The chemical problem at this site is that its few hydrophobic side chains sit among acidic and basic residues and exposed loop backbone. A binder has to cover the greasy spots while finding partners for the polar groups around them. The target is an ACT domain-containing protein from Campylobacterales, and the binder is a nanobody. All structures and outcomes here come from a structural model, so treat them as plausible predictions that no experiment has checked.

Target sequence: PKGRMILFKNTDVPGVIGDVGQILARHHVNIADFRLGRDKSGLALAVIIVDNDVSDIVLRELDALEASIFVKYVIL

Starting nanobody: QVQLVETGGGLVQPGGSLRLSCTASGFTLGDYLVTWYRQAPGKQRELVAVILRDASRTNYTDSVRGRFTISRDNTKNMVYLQMNSLKPEDTAVYYCNVKKLNSWGQGTQVTVSS

Here is the predicted structure of the unmutated complex.
């Protein structure tokens, strides 16, 4: 799909994806697609396609998660 | 200054055990998630284990799951990696890391050889 994408690199502790879902839900961001992979060092990378725009405060809340390595928001 | 120091490495036979320690000076380690990484010669650093600041969640790379245990004692400003059932492929320099501060130690060598 095209559009809005959140790239979320993280340490993959149990529950971290649930934390992401709660943040997005509180800010009324709907997830259209969710893909999870690993980088070459073994860290997790989540690619989250969303239906509505993602504000800076949402990105900051995601980045503030303890397990977060980085958050990047891309609009294609 | 913010410093991390790893200790506890050494030479051990296959099947043996080692306990690595990570301590911090210049900051409170208990405020941060801590990760152990390792780097074998000619390879990139790879994640081994991770622990949240309150130890409520941990995770491990698949190759060490069930053999290694990450733990912490925040009253002593320490994080540990208990390594059991060691294999030759565990040979590496082991580093503790606080990613939020971009802080690494100098590493401790673990060599598993008969």
């Amino acid at each position: 799909p095209k559009g809005r994408m959140i790239l979320f690199k993280n340490t993959d502790v149990p529950g971290v994806i649930g934390d992401v879902g709660q943040i997005l839900a509180r800010h009324h961001v709907n997830i259209a697609d969710f893909r999870l992979g690993r980088d070459k060092s073994g860290l997790a990378l989540a690619v989250i396609i969303v239906d509505n725009d993602v504000s800076d405060i949402v990105l900051r809340e995601l980045d503030a998660l303890e397990a977060s390595i980085f958050v990047k928001y891309v609009i294609l | 200054q913010v410093q991390l120091v790893e200790t506890g490495g050494g030479l051990v036979q296959p099947g043996g055990s080692l306990r690595l320690s990570c301590t911090a000076s210049g900051f409170t380690l208990g405020d941060y998630l801590v990760t152990w990484y390792r780097q074998a010669p000619g390879k990139q650093r790879e994640l081994v284990a991770v622990i949240l600041r309150d130890a409520s969640r941990t995770n491990y790379t698949d190759s060490v799951r069930g053999r290694f245990t990450i733990s912490r004692d925040n009253t002593k400003n320490m994080v540990y990696l208990q390594m059991n059932s060691l294999k030759p492929e565990d040979t590496a320099v082991y580093y503790c890391n606080v990613k939020k501060l971009n802080s690494w130690g100098q590493g401790t060598q673990v060599t598993v050889s008969s």

Numbering runs sequentially along each chain and follows no antibody scheme. Each mutant is made from, and compared with, the best design so far, which I call the incumbent.

## Mutant 1: position 33

Swapping L to Y at position 33, in CDR1, ranks lower than the starting design. The leucine rests against target E66 and A67, with a backbone hydrogen bond to E66. A phenol ring may be too bulky there, but the mutant has no reliable pose to confirm that.

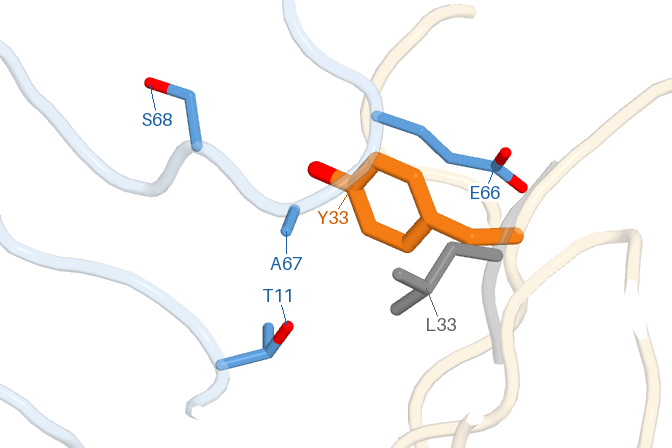
L to Y at position 33 near target T11, E66, A67 and S68, with the old side chain gray, the new one orange and target residues blue. Here and below, any dashes link polar atoms that lie close in one sampled model; the discussion ignores those that don't recur across predictions.

## Mutant 2: positions 52 and 100

L to F at position 52 (CDR2) plus K to R at position 100 (CDR3) scores below the incumbent. L52 lies against target V13 and E66, while K100 hydrogen-bonds to the backbone of target D63 and S68. Both replacements are larger and might fit poorly, but the model cannot place this mutant confidently, and either swap could be responsible.

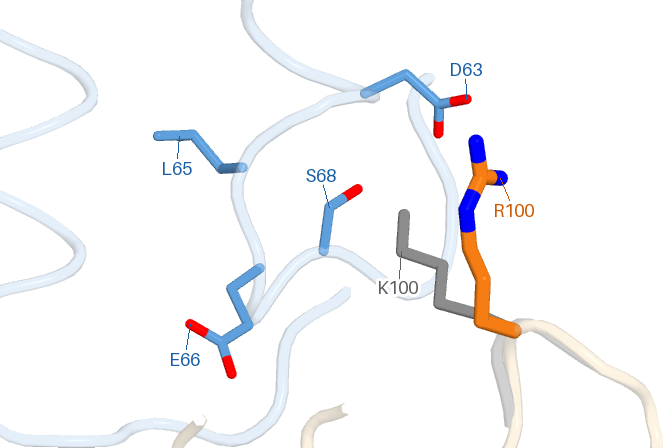
K to R at position 100, overlaid on the earlier pose, with target D63, L65, E66 and S68.

## Mutant 3: positions 32, 52 and 100

Together, Y to R at position 32, L to V at position 52 and K to M at position 100 rank higher, and all three carry forward. V52 keeps the contacts with target V13 and E66 using a smaller side chain. Y32 only grazed E66, and neither R32 nor M100 holds a lasting contact.

The hydrogen bonds to the backbone of target D63 and S68 survive because binder K99 takes them over from K100. The contacts don't reveal which swap brings the gain.

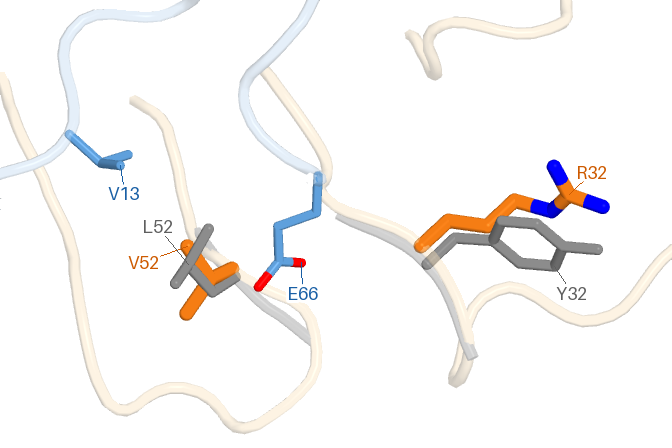
L to V at position 52 and Y to R at position 32, with target V13 and E66.

## Mutant 4: positions 52, 57 and 58

This CDR2 mutant combines V to R at position 52, R to K at position 57 and T to I at position 58, and it scores far below the incumbent. R57 normally lies along target V13, P14 and G15, hydrogen-bonds to the P14 backbone and forms a salt bridge with D19. T58 just brushes P14.

No dependable pose emerges. Lysine may fail to reproduce the reach and flat face of arginine, or a charge at 52 may sit badly against target V13.

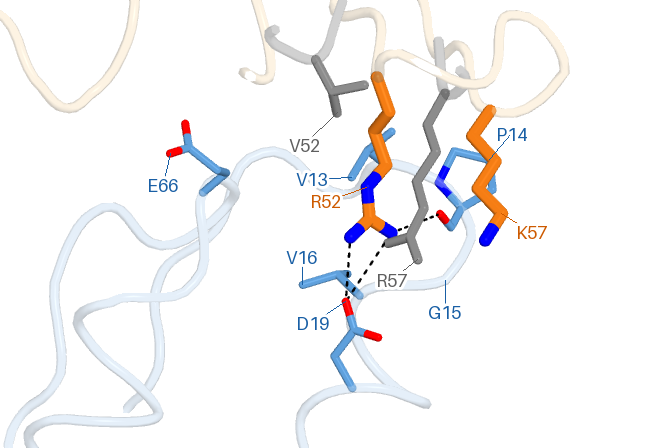
R to K at position 57 and V to R at position 52, with target V13 through V16, D19 and E66.

## Mutant 5: position 33

L to R at position 33 is predicted to destabilize the complex greatly. Arginine could in principle pair with target E66, but the model finds no convincing arrangement. My inference is that leucine's fit against E66 and A67 depends on nonpolar shape, which a long, charged side chain cannot supply.

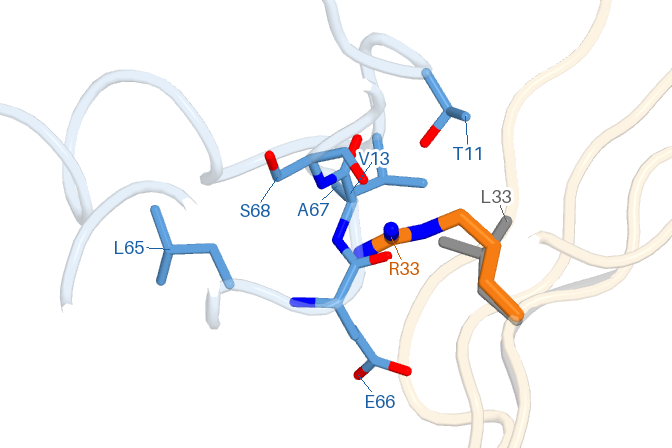
L to R at position 33, overlaid on the earlier pose, with target T11, V13 and L65 through S68.

## Mutant 6: position 59

The predicted effect of N to R at position 59, in CDR2, is positive, and this mutant becomes the incumbent. Asparagine hydrogen-bonded to the backbone of target D12. Arginine instead lies along D12 and V13 and bonds to the backbone of T11 and G42.

Its length and its guanidinium donors let it link separate stretches of the target. That apparently outweighs both the nearby positive charge of target R38 and the loss of binder R57's packing against P14.

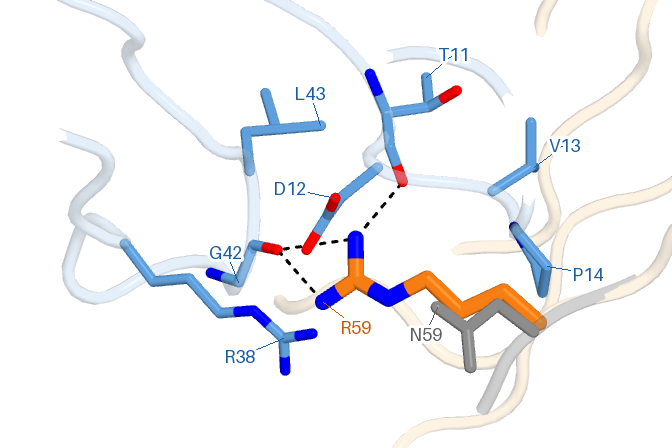
N to R at position 59, with target T11 through P14, R38, G42 and L43.

## Mutant 7: positions 33 and 99

Pairing L to R at position 33 with K to Q at position 99 ranks far lower. In the incumbent, K99 hydrogen-bonds to the backbone of target D63 and S68, leans on S68 and forms a salt bridge with D63, which neutral glutamine cannot do. The mutant's pose is uncertain, and since R33 was already very costly alone, the effect of Q99 is unknown.

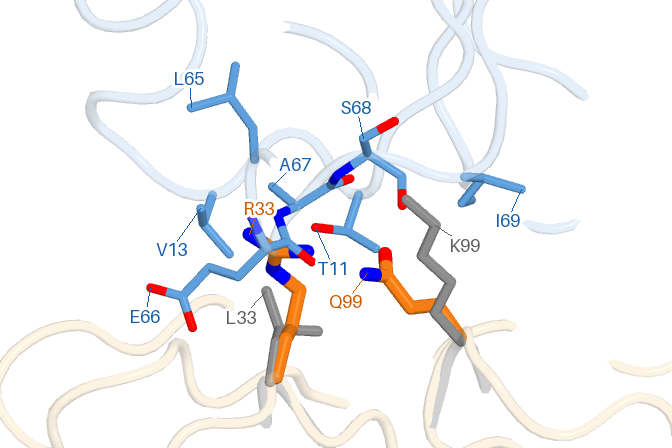
L to R at position 33 and K to Q at position 99, overlaid on the earlier pose, with target T11, V13 and L65 through I69.

## Mutant 8: position 99

By the score, K to H at position 99 is far inferior to the incumbent. Histidine is shorter than lysine and mostly uncharged, so it probably cannot maintain the salt bridge and backbone bonds around target D63. That remains an inference, as there is no trustworthy pose to inspect.

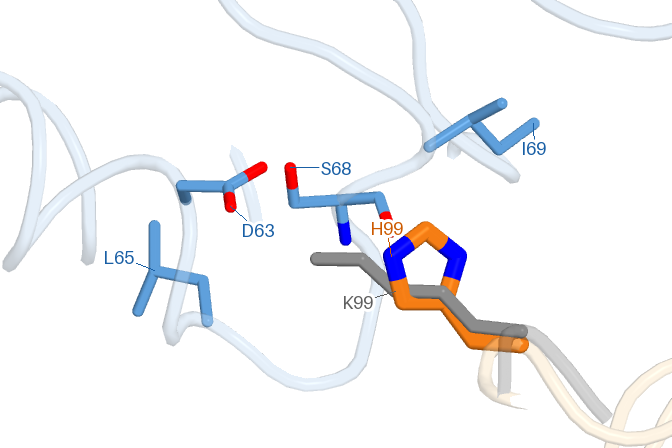
K to H at position 99, overlaid on the earlier pose, with target D63, L65, S68 and I69.

## Mutant 9: position 33

Changing L to T at position 33 has a large negative predicted effect. Threonine makes a hydrogen bond to the backbone of target E66 but gives up leucine's packing against E66 and A67. Binder D54 also ends up near E66, acid beside acid. The polar contact seems a poor trade for the lost packing.

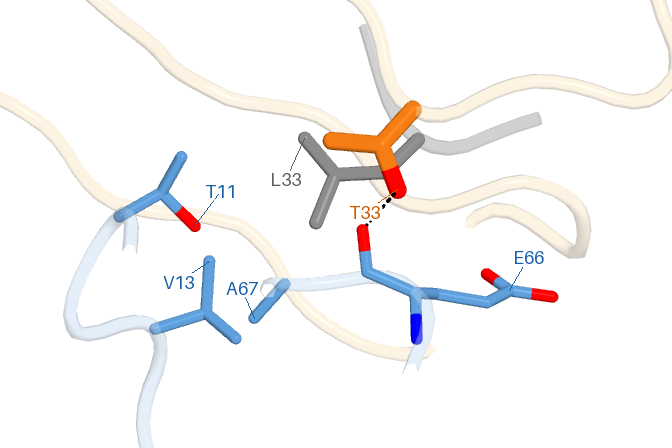
L to T at position 33, with target T11, V13, E66 and A67.

## Mutant 10: positions 33, 59 and 99

With L to K at position 33, R to N at position 59 and K to E at position 99, the design scores far below the incumbent. It cannot be positioned reliably, and every swap is suspect. The leucine against target A67 goes, the arginine reaching G42 goes, and an acid replaces the lysine paired with D63.

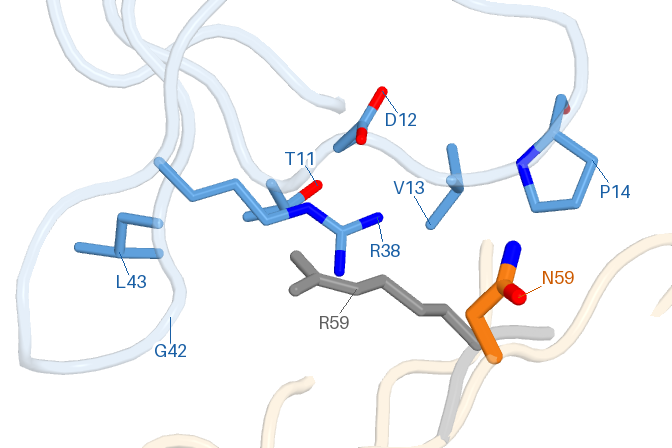
R to N at position 59, overlaid on the earlier pose, with target T11 through P14, R38, G42 and L43.

## Mutant 11: position 100

Reverting M to K at position 100 leaves the ranking about level, so the incumbent keeps M100. Where methionine had no stable partner, lysine forms a salt bridge with target D63. However, binder K99 loses its own bridge to D63 and its packing against S68, while gaining a bond to the L65 backbone. Binder R59 also picks up contact with target R38. The salt bridge essentially changes hands, which may explain the tie.

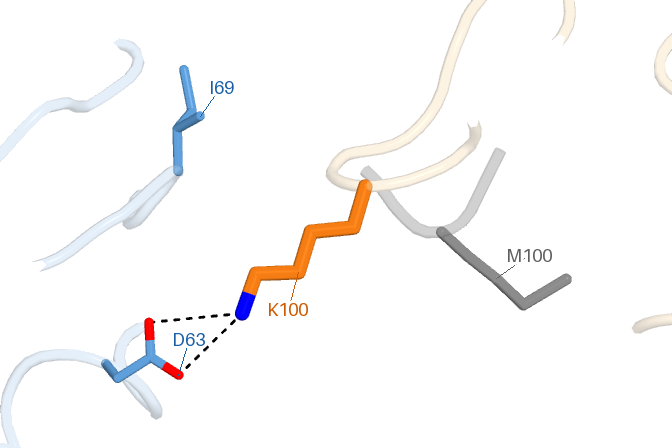
M to K at position 100, with the old binder overlaid on the new pose, near target D63 and I69.

## Mutant 12: position 59

R to E at position 59 ranks far lower. Glutamate might look like a partner for target R38, but it cannot donate hydrogen bonds to the T11 and G42 backbone, and it would sit near acidic D12. Those are likely reasons only, since the model settles on no clear pose.

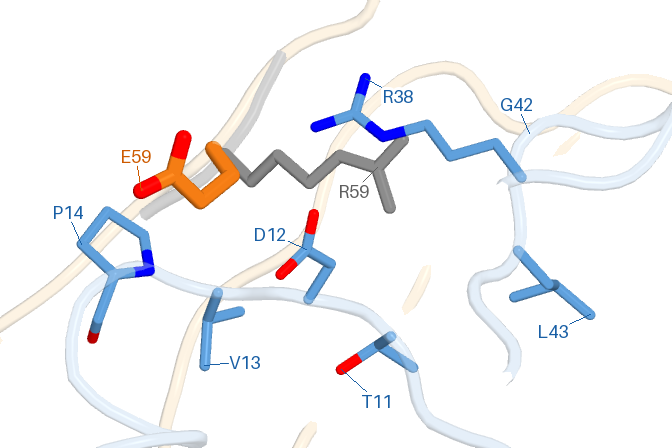
R to E at position 59, overlaid on the earlier pose, with target T11, D12, V13, R38 and G42.

## Mutant 13: positions 59 and 99

Combining R to N at position 59 with K to D at position 99 is predicted to destabilize the complex severely. Asparagine has already ranked below arginine at 59, and aspartate at 99 could repel target D63. The geometry is unresolved, and the loss can't be divided between the swaps.

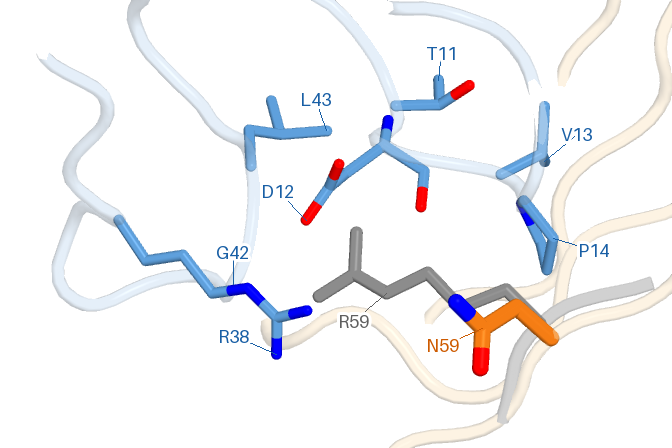
R to N at position 59, overlaid on the earlier pose, beside target T11, D12, V13, R38 and G42.

## Mutant 14: position 33

The swap of L to V at position 33 scores far below the incumbent. Valine still touches target E66 but no longer reaches A67, and binder R53 loses its backbone hydrogen bond to E66. Being hydrophobic is evidently not enough here, and the shorter, beta-branched shape appears to seat the target loop less well.

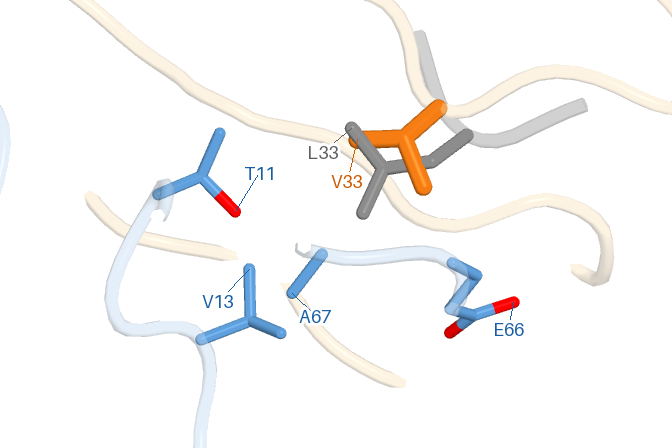
L to V at position 33, with target T11, V13, E66 and A67.

## Mutant 15: position 59

R to S at position 59 is far inferior by the score. Serine retains contact with target V13 but loses D12 and the bonds to the T11 and G42 backbone. It can donate a hydrogen bond, but presumably lacks the reach. Removing the positive charge beside target R38 does not make up for that.

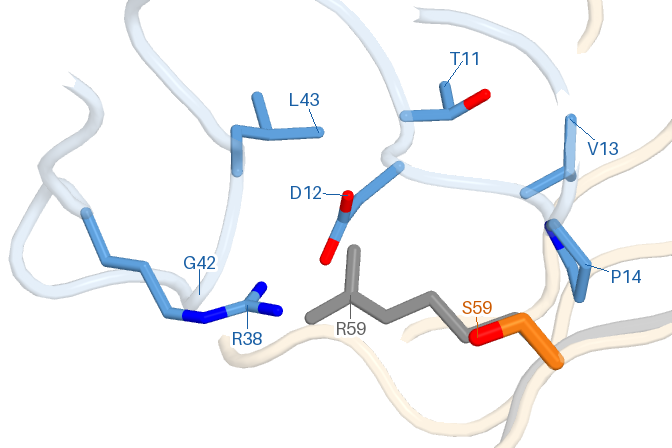
R to S at position 59, with target T11 through P14, R38, G42 and L43.

## Mutant 16: positions 99 and 100

K to H at position 99 together with M to K at position 100 ranks higher, and both swaps are kept. H99 leaves the old lysine's polar contacts and settles against target L43 and I69, while K100, unlike methionine, hydrogen-bonds to the D63 backbone.

On this same background, H99 alone ranked far lower and K100 alone was level, so the gain needs both. A reasonable reading is that K100 looks after D63, freeing position 99 to put a ring against nonpolar side chains.

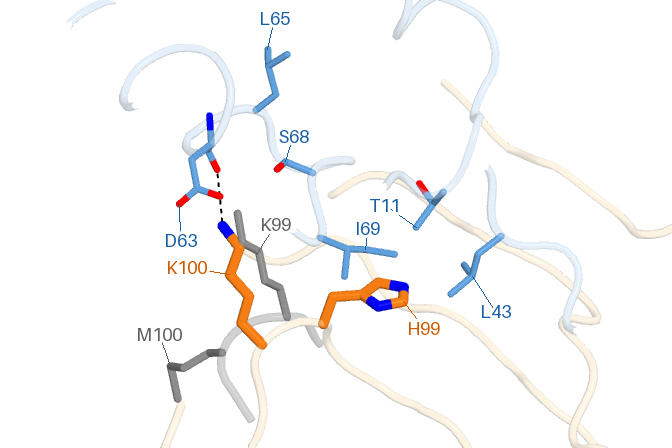
K to H at position 99 and M to K at position 100, with target L43, D63, S68 and I69.

## Mutant 17: positions 33, 35 and 100

The predicted effect of L to I at position 33, T to S at position 35 and K to L at position 100 is strongly negative. T35 only skims target T11, so I suspect the other swaps more. Isoleucine changes the shape presented to target E66 and A67, and leucine's side chain cannot bond to D63. With simultaneous swaps and no credible pose, the cause stays open.

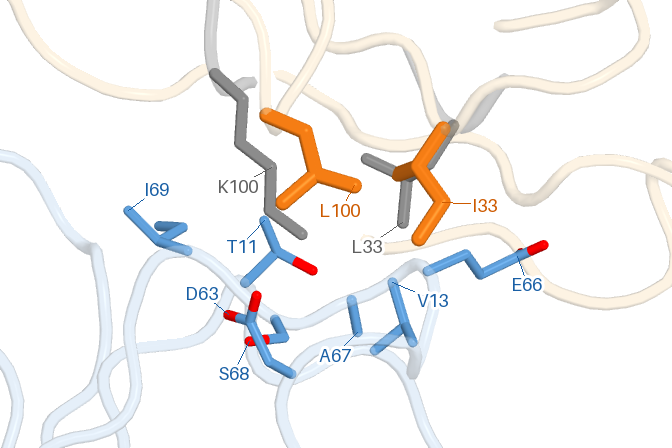
K to L at position 100 and L to I at position 33, overlaid on the earlier pose, with target D63 and E66 through I69.

The best design overall is mutant 16, which carries R32, V52, R59 and H99, with K100 restored. It ranks far higher than the start, and its predicted interface is moderately confident.

Final sequence: QVQLVETGGGLVQPGGSLRLSCTASGFTLGDRLVTWYRQAPGKQRELVAVIVRDASRTRYTDSVRGRFTISRDNTKNMVYLQMNSLKPEDTAVYYCNVHKLNSWGQGTQVTVSS

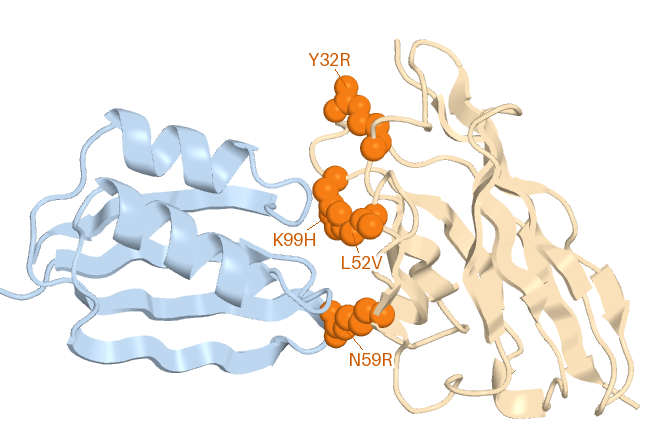
The whole final complex, with the target pale blue, the binder pale orange and side chains that differ from the start as orange spheres.

So what does this target want? The predictions favor leucine at binder position 33, fitted against target E66 and A67, and arginine at 59, long enough to bond to the backbone of both T11 and G42. In CDR3 they favor a lysine within reach of target D63, best placed at 100 with histidine at 99 covering L43 and I69.

Around these, binder V50 and V52 provide compact nonpolar contact with target V13, R53 pairs with E66, and R57 pairs with D19. In the framework, Q44 meets target K40 and L47 bonds backbone to backbone with S41. None of these positions is varied alone, so the case for them rests mainly on the modelled contacts.

The predictions disfavor aromatic, positively charged or short beta-branched side chains at 33, and short or acidic ones at 59. They also disfavor leaving both 99 and 100 without a lysine, so those neighbors are best designed as a pair.